Mutating an antibody against a DUF3240 protein

The target is a DUF3240 domain-containing protein from Pseudomonadota, possibly just one domain of it: MPDVLLTLIMPDDIAQHVEDLLLSRPDLVPGFTVSAAEGHGSVVPLVEDTELVAGHAPRTVIRTVGPETAKREVLALIKREMPNANVFYWLIPIIEAKHI

The starting design is an antibody Fv: VH: EVQLQQSGPELVKPGASVKISCKASGYTSTSSLMNWVKQSHGKSLEWIGDIFPNSGKTSYNQKFKARATLTVDKSSSTAYMELRSLTSEDSAVYYCVKEVYNRKYGETDFVWGTGTTVTVSS VL: DIVMTQSPASLAVSLGQRATISCRASKSLELLDVNLLHWYQQKPGQPPKLLIYLASNLASGVPVRFSGSGSGTDFTLNIHPVEEEDVATYYCQHTLEYPLTFGSGTKLEIK

In silico complex, binder last:
């Protein structure tokens, strides 16, 4: 069954809400990882005055692997629960993800 | 296989309240989101709201928001819907509904409860 | 609120023929290449049962004579060939945004 990597990028102030949504659907997302990042560019827009001057902002990155259908259902859930949230995503097909 | 068993029929008077239970069991009974739906005399279906059992977070259809309360008891895997200030317009069958993703088969299902008939009579 | 318009309200179809049921949404139900539209069958005295999810995917245990198609705002449920056991009311529903809404239903009868 083909799996994908779902990557979500968002401002730090909404990250906990997104994490709570993921935790509420362990059938869709049995696990995910969270990391800090520095966002440059316009895909997650800069909105604070200090961000606009600096040209970048702190961001939260969430990554989860699983069936594409489950990850697209996650995206639909986020959009429904947080319709105005500033979240950017991409999907990458993966060759293999296993436990050694 | 998820199964949703609802409480039995209710006969109530106008102005009263009713509290309906929905007990989840089966393979994905830990799935968190539970919906509630009203069906008036076997015709129109109306979404009442949903609840995330883990956090207790609720969303309501504005039509029902003032009179409906959704709760869960995680220890018993039981969701509840209370509807207050009943009128004859509330006579209906009420369903709990859970969206479930079956990871084994890669399939989505919407599992419906057995239904609870509420009759509001003067 | 997204208005879900089903047509016809009822139809009568001969055994073995094709039944076609339409559902139109007041707003596109497409999100991120997925159409968040589902079809249910409800027989008298029973809860609704999922037939089709995400516009075109057959639910587990549903016969292949059921099929769904369409995208955006216009969706179709087809039953071919129609059998005695298909006498029921059929509903579409979206799960795009709150509130979740249903079509008004289509009653299928055998003529």
């Amino acid at each position: 069954m083909p799996d994908v990597l779902l990557t979500l990028i968002m401002p730090d102030d909404i990250a906990q809400h997104v994490e709570d949504l993921l935790l509420s659907r362990p059938d869709l997302v049995p696990g995910f990882t969270v990391s800090a990042a520095e966002g440059h560019g316009s895909v997650v827009p800069l909105v604070e005055d200090t961000e606009l001057v600096a040209g970048h902002a702190p961001r939260t990155v969430i990554r989860t692997v699983g069936p594409e259908t489950a990850k697209r259902e996650v995206l639909a859930l986020i959009k429904r629960e947080m319709p105005n949230a500033n979240v950017f995503y991409w999907l990458i097909p993966i060759i293999e993800a296993k436990h050694i | 296989e998820v199964q949703l068993q609802q409480s039995g029929p209710e006969l109530v008077k106008p102005g009263a309240s009713v509290k309906i239970s929905c007990k989840a069991s089966g393979y994905t009974s830990t799935s968190s989101l539970m919906n509630w739906v009203k069906q008036s005399h076997g015709k129109s279906l109306e979404w009442i709201g949903d609840i995330f059992p883990n956090s207790g977070k609720t969303s309501y259809n504005q039509k029902f928001k003032a009179r409906a309360t959704l709760t869960v008891d995680k220890s018993s895997s039981t969701a509840y819907m209370e509807l207050r200030s009943l009128t004859s317009e509330d006579s209906a069958v009420y369903y709990c509904v859970k969206e479930v993703y079956n990871r084994k088969y890669g399939e989505t299902d919407f599992v419906w409860g057995t239904g609870t008939t509420v009759t509001v009579s003067s | 609120d997204i208005v879900m318009t089903q047509s016809p309200a009822s139809l009568a179809v001969s055994l073995g023929q094709r039944a076609t049921i339409s559902c139109r949404a007041s707003k596109s139900l497409e999100l991120l290449d997925v159409n968040l539209l589902h079809w249910y069958q409800q027989k008298p005295g029973q809860p609704p049962k999922l037939l089709i999810y995400l516009a075109s995917n057959l639910a587990s245990g549903v016969p292949v004579r059921f099929s769904g198609s369409g995208s955006g705002t216009d969706f179709t449920l087809n039953i071919h060939p129609v059998e005695e056991e298909d006498v029921a009311t059929y509903y579409c529903q979206h799960t795009l945004e709150y509130p979740l809404t249903f079509g008004s239903g289509t009653k299928l009868e055998i003529k």

H: and L: mark the antibody's heavy and light chains, each numbered sequentially; unprefixed residues belong to the target. Every structure here, and every gain, loss or tie, is a computational estimate and not a measurement.

The light chain rests on a target helix, with L:Leu31, L:Leu32, L:Val34 and L:Leu36 along the stretch from Arg72 to Lys79, and L:Tyr98 against Arg80 and Glu81. H:Phe52 covers Leu21, Ser24 and Glu81, while H:Tyr101 and H:Arg103 meet the loop around Asp27. Each round alters the best design so far and is compared with it.

Round 1. What does glutamine in place of H:Arg103, in CDR-H3, do?

Prediction: Affinity is far lower, and arginine stays. It packed against Asp27 and Pro30, its positive charge suiting the acidic loop residue. With glutamine, no reliable binding pose emerges, so the cause cannot be traced to a particular contact.

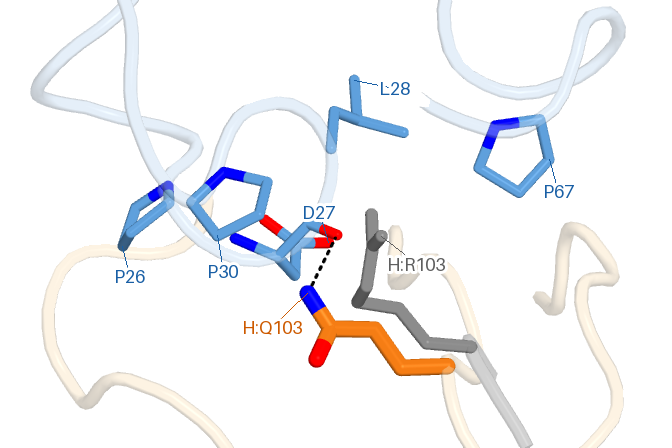
Glutamine in place of H:Arg103 near Asp27 and Pro30, with the old side chain gray, the new one orange and target residues blue. Throughout, dashed lines are the polar contacts of just the one model drawn; the text counts only contacts that most of the models share.

Round 2. How does leucine in place of L:Val34, in CDR-L1, fare?

Prediction: It ranks better and is carried forward. Valine touched Arg72; leucine also reaches Glu73. Nearby, L:Asp33 gains packing and a salt bridge with Arg72, and L:Leu32 meets Ala76. The extra carbon probably helps cover the nonpolar stems of the charged helix residues.

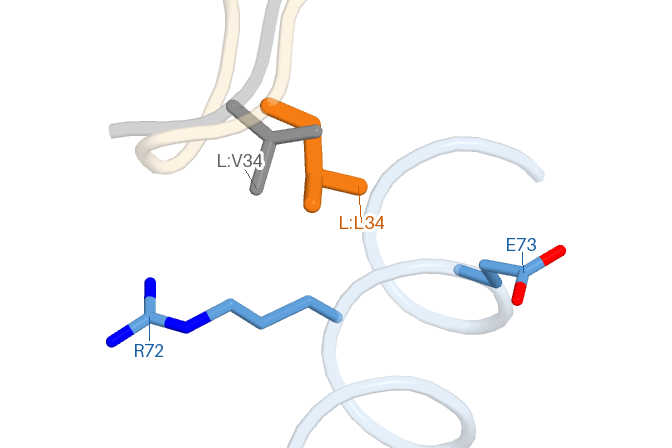
Leucine in place of L:Val34, beside Arg72 and Glu73.

Round 3. What follows from isoleucine in place of H:Lys57, in CDR-H2?

Prediction: Binding is essentially unchanged, so lysine remains. Its salt bridge with Glu81 gives way to isoleucine packing against His17. Either the bridge contributes little or the new contact compensates.

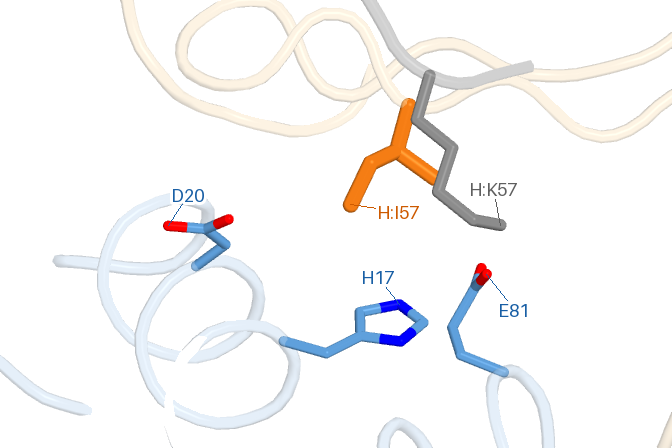
Isoleucine in place of H:Lys57, with His17, Asp20 and Glu81.

Round 4. What about asparagine in place of H:Arg103?

Prediction: The design ranks about the same, and the mutation is dropped. Asparagine only grazes Asp27 and leaves Pro30, so arginine's charge and packing appear dispensable here. The contacts do not explain why glutamine fared so differently, though it was tried before L:Leu34 was present.

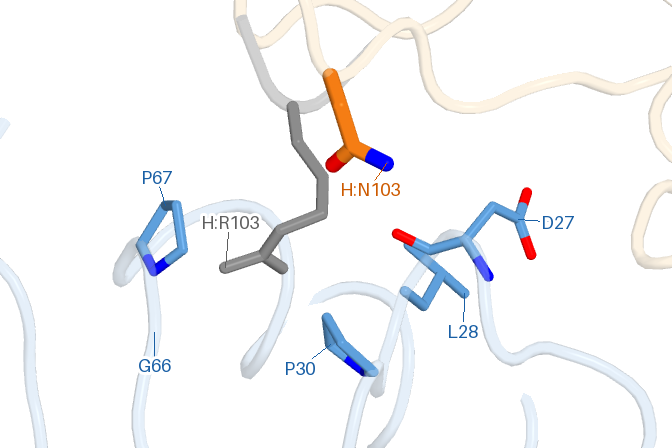
Asparagine in place of H:Arg103, near Asp27, Leu28 and Pro30.

Round 5. How does tyrosine in place of L:Leu96, in CDR-L3, affect the complex?

Prediction: Stability hardly moves, and leucine is retained. Both side chains only brush Arg80, so the aromatic ring apparently finds little to grip.

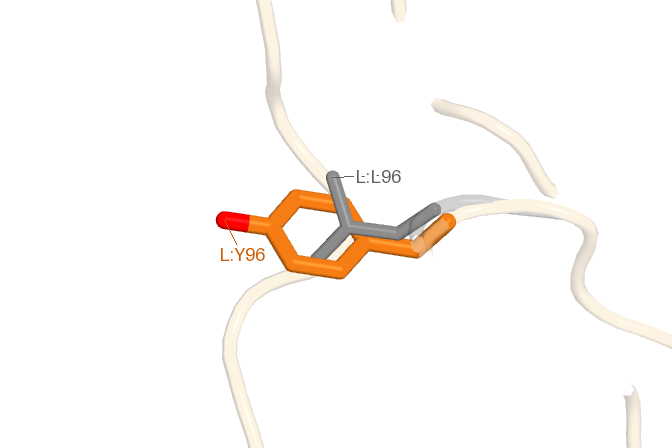
Tyrosine in place of L:Leu96, with no target residue close enough to draw.

Round 6. What happens with asparagine in place of H:Ser31, in CDR-H1?

Prediction: Affinity is about level, so serine stays. Serine skimmed Leu23, Ser24 and Pro26; asparagine skims just Leu23 and Ser24. Such a loose contact seems to accept either small polar residue.

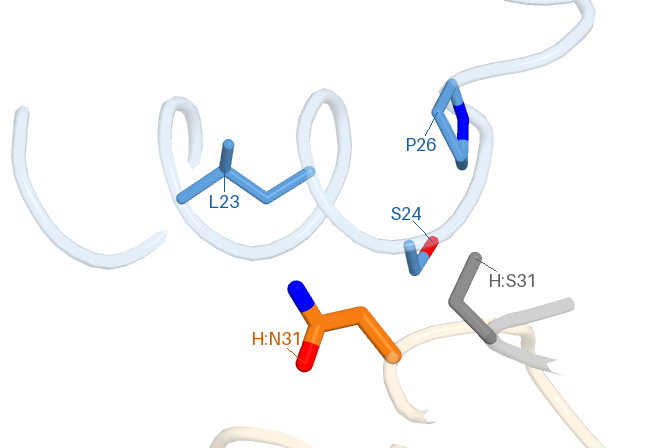
Asparagine in place of H:Ser31, beside Leu23, Ser24 and Pro26.

Round 7. What comes of alanine in place of H:Thr108, in CDR-H3?

Prediction: Binding is about as before, and threonine is kept. Alanine cannot make threonine's hydrogen bond to Glu73 and has no lasting target contact. H:Arg103 also leaves Asp27 and Pro30, while H:Tyr105 settles against Pro67. The loop seems able to trade these contacts at little cost.

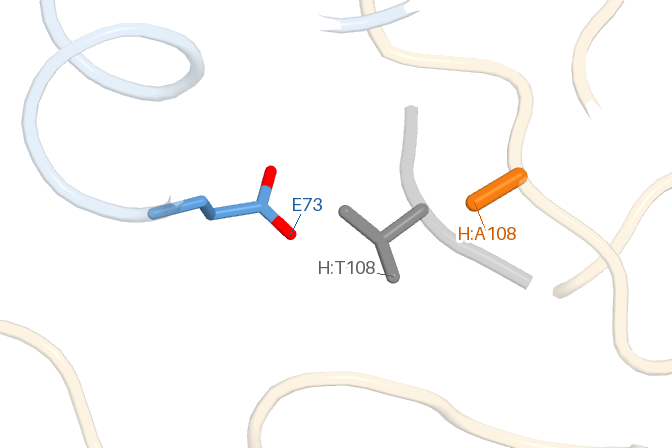
Alanine in place of H:Thr108, next to Glu73.

Round 8. Where does asparagine in place of L:Leu36, in CDR-L1, leave the design?

Prediction: The complex is greatly destabilized, and the mutation is discarded. Leucine packed on Ala76; with asparagine, the antibody has no dependable placement. A polar amide is probably a poor partner for alanine's methyl group, which cannot replace hydrogen bonds lost to water.

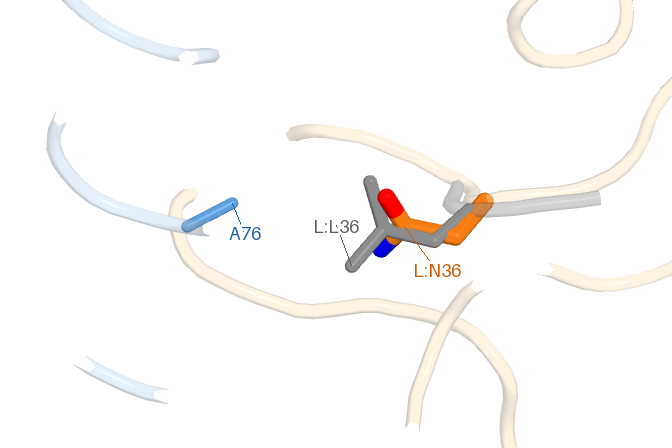
Asparagine in place of L:Leu36, next to Ala76.

Round 9. What is the effect of valine in place of L:Leu32, in CDR-L1?

Prediction: Binding is improved, and valine joins the best design so far. The backbone hydrogen bond to Arg72 persists, as does packing on Leu75 and Tyr89, while packing shifts from Ala76 to Arg72. The shorter, branched side chain may fit more snugly between the helix and the strand carrying Tyr89.

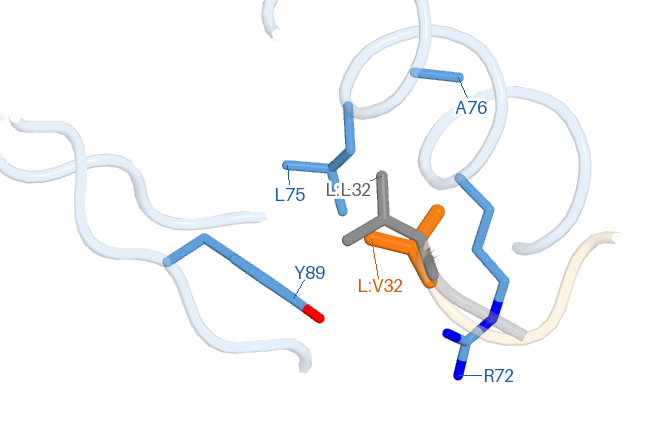
Valine in place of L:Leu32, among Arg72, Leu75, Ala76 and Tyr89.

Round 10. How does glycine in place of H:Ser32, in CDR-H1, compare?

Prediction: Affinity is higher, and glycine is adopted. Serine grazed Ser24; glycine lies lightly against Ser24, Arg25 and Asp27. H:Val100 now packs on Asp27, although H:Tyr101 loses its hydrogen bond to Thr69. Removing the side chain may let the heavy chain settle closer to the target loop.

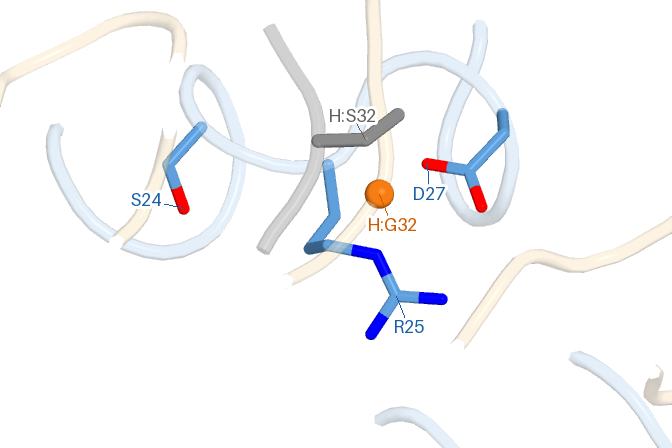
Glycine in place of H:Ser32, near Ser24, Arg25 and Asp27.

Round 11. What does phenylalanine in place of H:Leu33, in CDR-H1, bring?

Prediction: It weakens binding sharply, so leucine stays. Leucine only skirted Arg25 and Arg80, whereas the ring packs on Leu21 and Glu81. H:Gly32 gains a backbone hydrogen bond with Ser24, and H:Glu99 packs on Arg25. But H:Phe52 loses Leu21, Arg25 and Leu77, suggesting that the new ring crowds out a better-placed one.

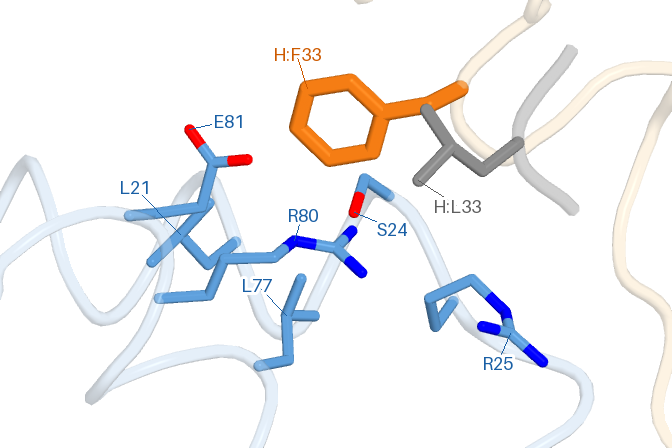
Phenylalanine in place of H:Leu33, among Leu21, Arg25, Leu77 and Glu81.

Round 12. How does isoleucine in place of H:Val100, in CDR-H3, rank?

Prediction: It roughly ties, and valine remains. Both pack on Asp27, so the added carbon finds no new partner. Elsewhere, L:Leu54 loses its packing on Glu73 without evident cost.

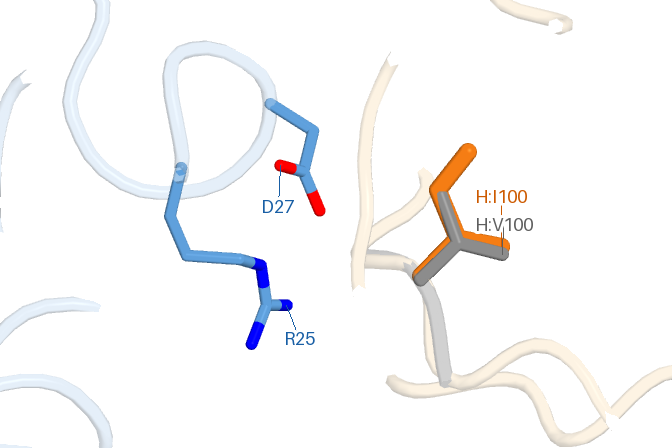
Isoleucine in place of H:Val100, beside Arg25 and Asp27.

Round 13. What results from glycine in place of L:Leu34?

Prediction: Binding is greatly reduced, and leucine is retained. Packing on Arg72 and Glu73 dwindles to a faint touch on Arg72. L:Asp33 loses its packing and salt bridge with Arg72, and L:Leu54 leaves Glu73. New hydrogen bonds from H:Tyr101 and H:Gly106 to Thr69 do not compensate. Side-chain bulk here probably both covers the helix and steadies CDR-L1.

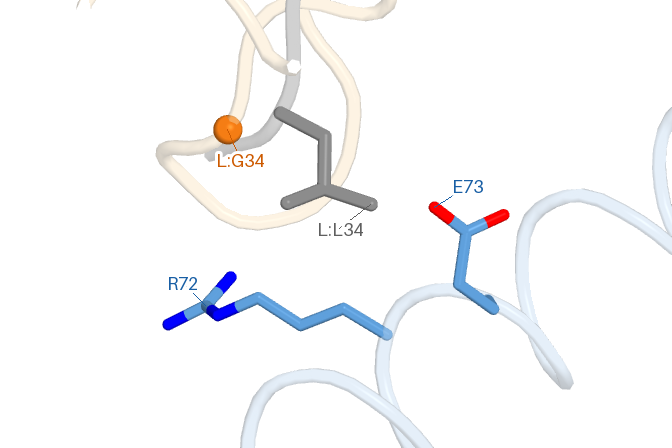
Glycine in place of L:Leu34, beside Arg72 and Glu73.

Round 14. And isoleucine in place of L:Leu34?

Prediction: Affinity is much the same, so leucine stays. Isoleucine likewise covers Arg72 and Glu73, though L:Asp33 no longer packs on Arg72. With valine and glycine both ranking below leucine, nonpolar size seems to matter more than branching.

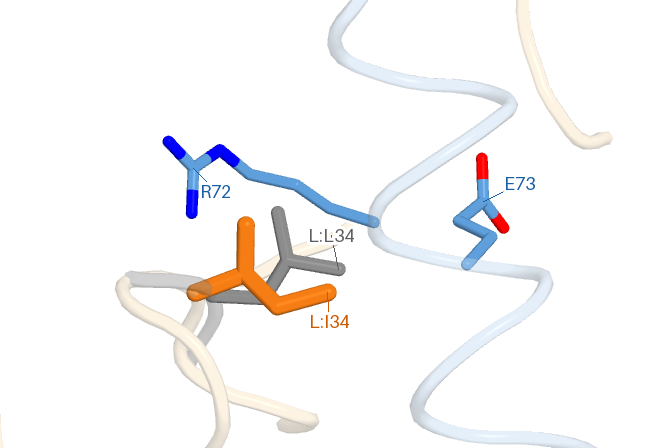
Isoleucine in place of L:Leu34, beside Arg72 and Glu73.

Round 15. What happens with serine in place of H:Glu99, in CDR-H3?

Prediction: The design ranks far worse, and glutamate is kept. In the best design so far, it forms salt bridges with Arg25 and Arg80; serine scarcely reaches Arg25. The pose shifts, H:Tyr101 stops packing on Asp27, and L:Leu54 leaves Glu73. Pairing with the arginines apparently outweighs any repulsion from nearby Glu73.

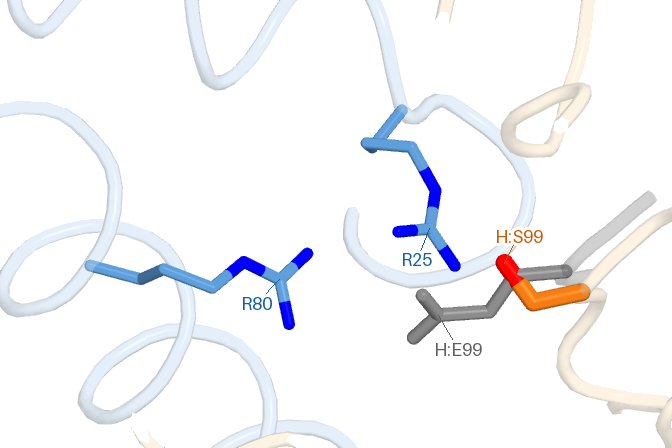
Serine in place of H:Glu99, with Arg25 and Arg80.

Round 16. What does serine in place of H:Asn54, in CDR-H2, do?

Prediction: Binding is effectively unchanged, and asparagine remains. Glancing contacts with Leu23, Ser24 and Pro26 become packing on Ser24, while L:Leu54 slips off Glu73. This spot seems content with either polar residue.

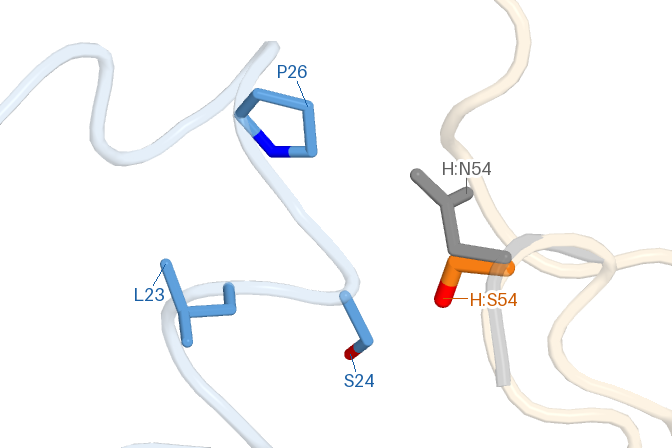
Serine in place of H:Asn54, near Leu23, Ser24 and Pro26.

Round 17. How does tryptophan in place of H:Tyr101, in CDR-H3, fare?

Prediction: It ranks about equally, so tyrosine stays. Tryptophan preserves the backbone hydrogen bond to Asp27 and packing on Asp27, Leu28 and Ala70, adding Pro67, Thr69 and Glu73. However, H:Ser31 leaves Pro26, L:Leu54 leaves Glu73, and the salt bridge from L:Asp33 to Arg72 breaks. Gains and losses may cancel.

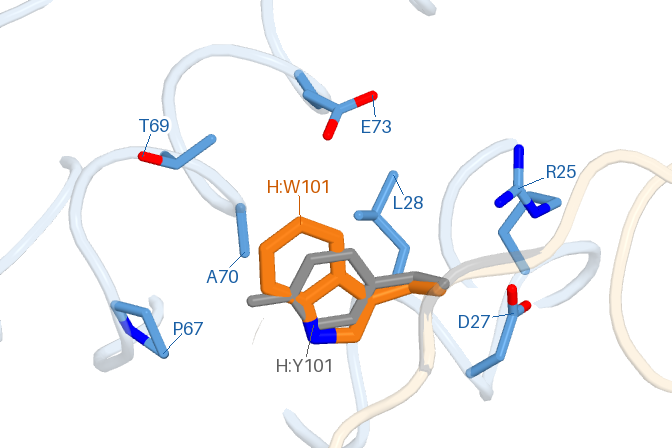
Tryptophan in place of H:Tyr101, among Asp27, Leu28, Pro67, Thr69, Ala70 and Glu73.

The best design overall carries leucine in place of L:Val34, valine in place of L:Leu32 and glycine in place of H:Ser32. It ranks far better than the start, with a confidently predicted interface: VH: EVQLQQSGPELVKPGASVKISCKASGYTSTSGLMNWVKQSHGKSLEWIGDIFPNSGKTSYNQKFKARATLTVDKSSSTAYMELRSLTSEDSAVYYCVKEVYNRKYGETDFVWGTGTTVTVSS VL: DIVMTQSPASLAVSLGQRATISCRASKSLELVDLNLLHWYQQKPGQPPKLLIYLASNLASGVPVRFSGSGSGTDFTLNIHPVEEEDVATYYCQHTLEYPLTFGSGTKLEIK

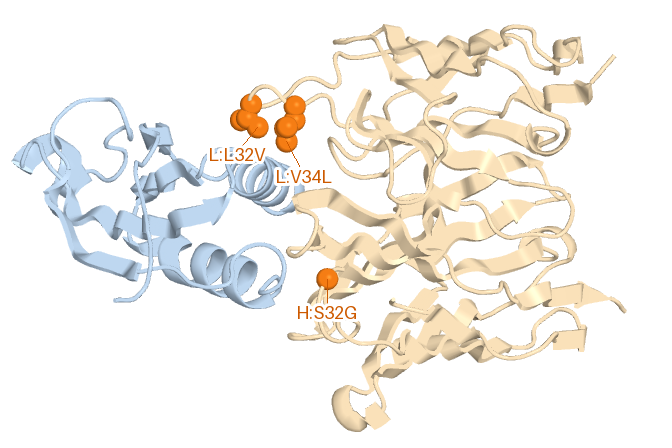
The whole final complex, with the target pale blue, the antibody pale orange and side chains that differ from the start as orange spheres.

What does this target want from a binder? Along the helix from Arg72 to Ala76, the predictions favor well-sized nonpolar side chains: compact valine at L:32, leucine or isoleucine at L:34, and leucine at L:36. They also favor glutamate at H:99 to pair with Arg25 and Arg80, and glycine at H:32 beside the Arg25 loop. Either tyrosine or tryptophan suits H:101, over Leu28 and Ala70. H:Phe52, on Leu21 and Leu77, and L:Tyr98, on Arg80 and Glu81, look important too, though neither was mutated.

The predictions argue against stripping the side chain from L:34, making L:36 polar, trading H:Glu99 for a short neutral residue, or crowding H:Phe52 with a ring at H:33. H:103 calls for caution, given its conflicting results. The mutations tried at H:31, H:54, H:57, H:100, H:108 and L:96 make little predicted difference. Added contacts alone do not ensure higher predicted affinity; a side chain seems to help most when it fits without displacing its neighbors.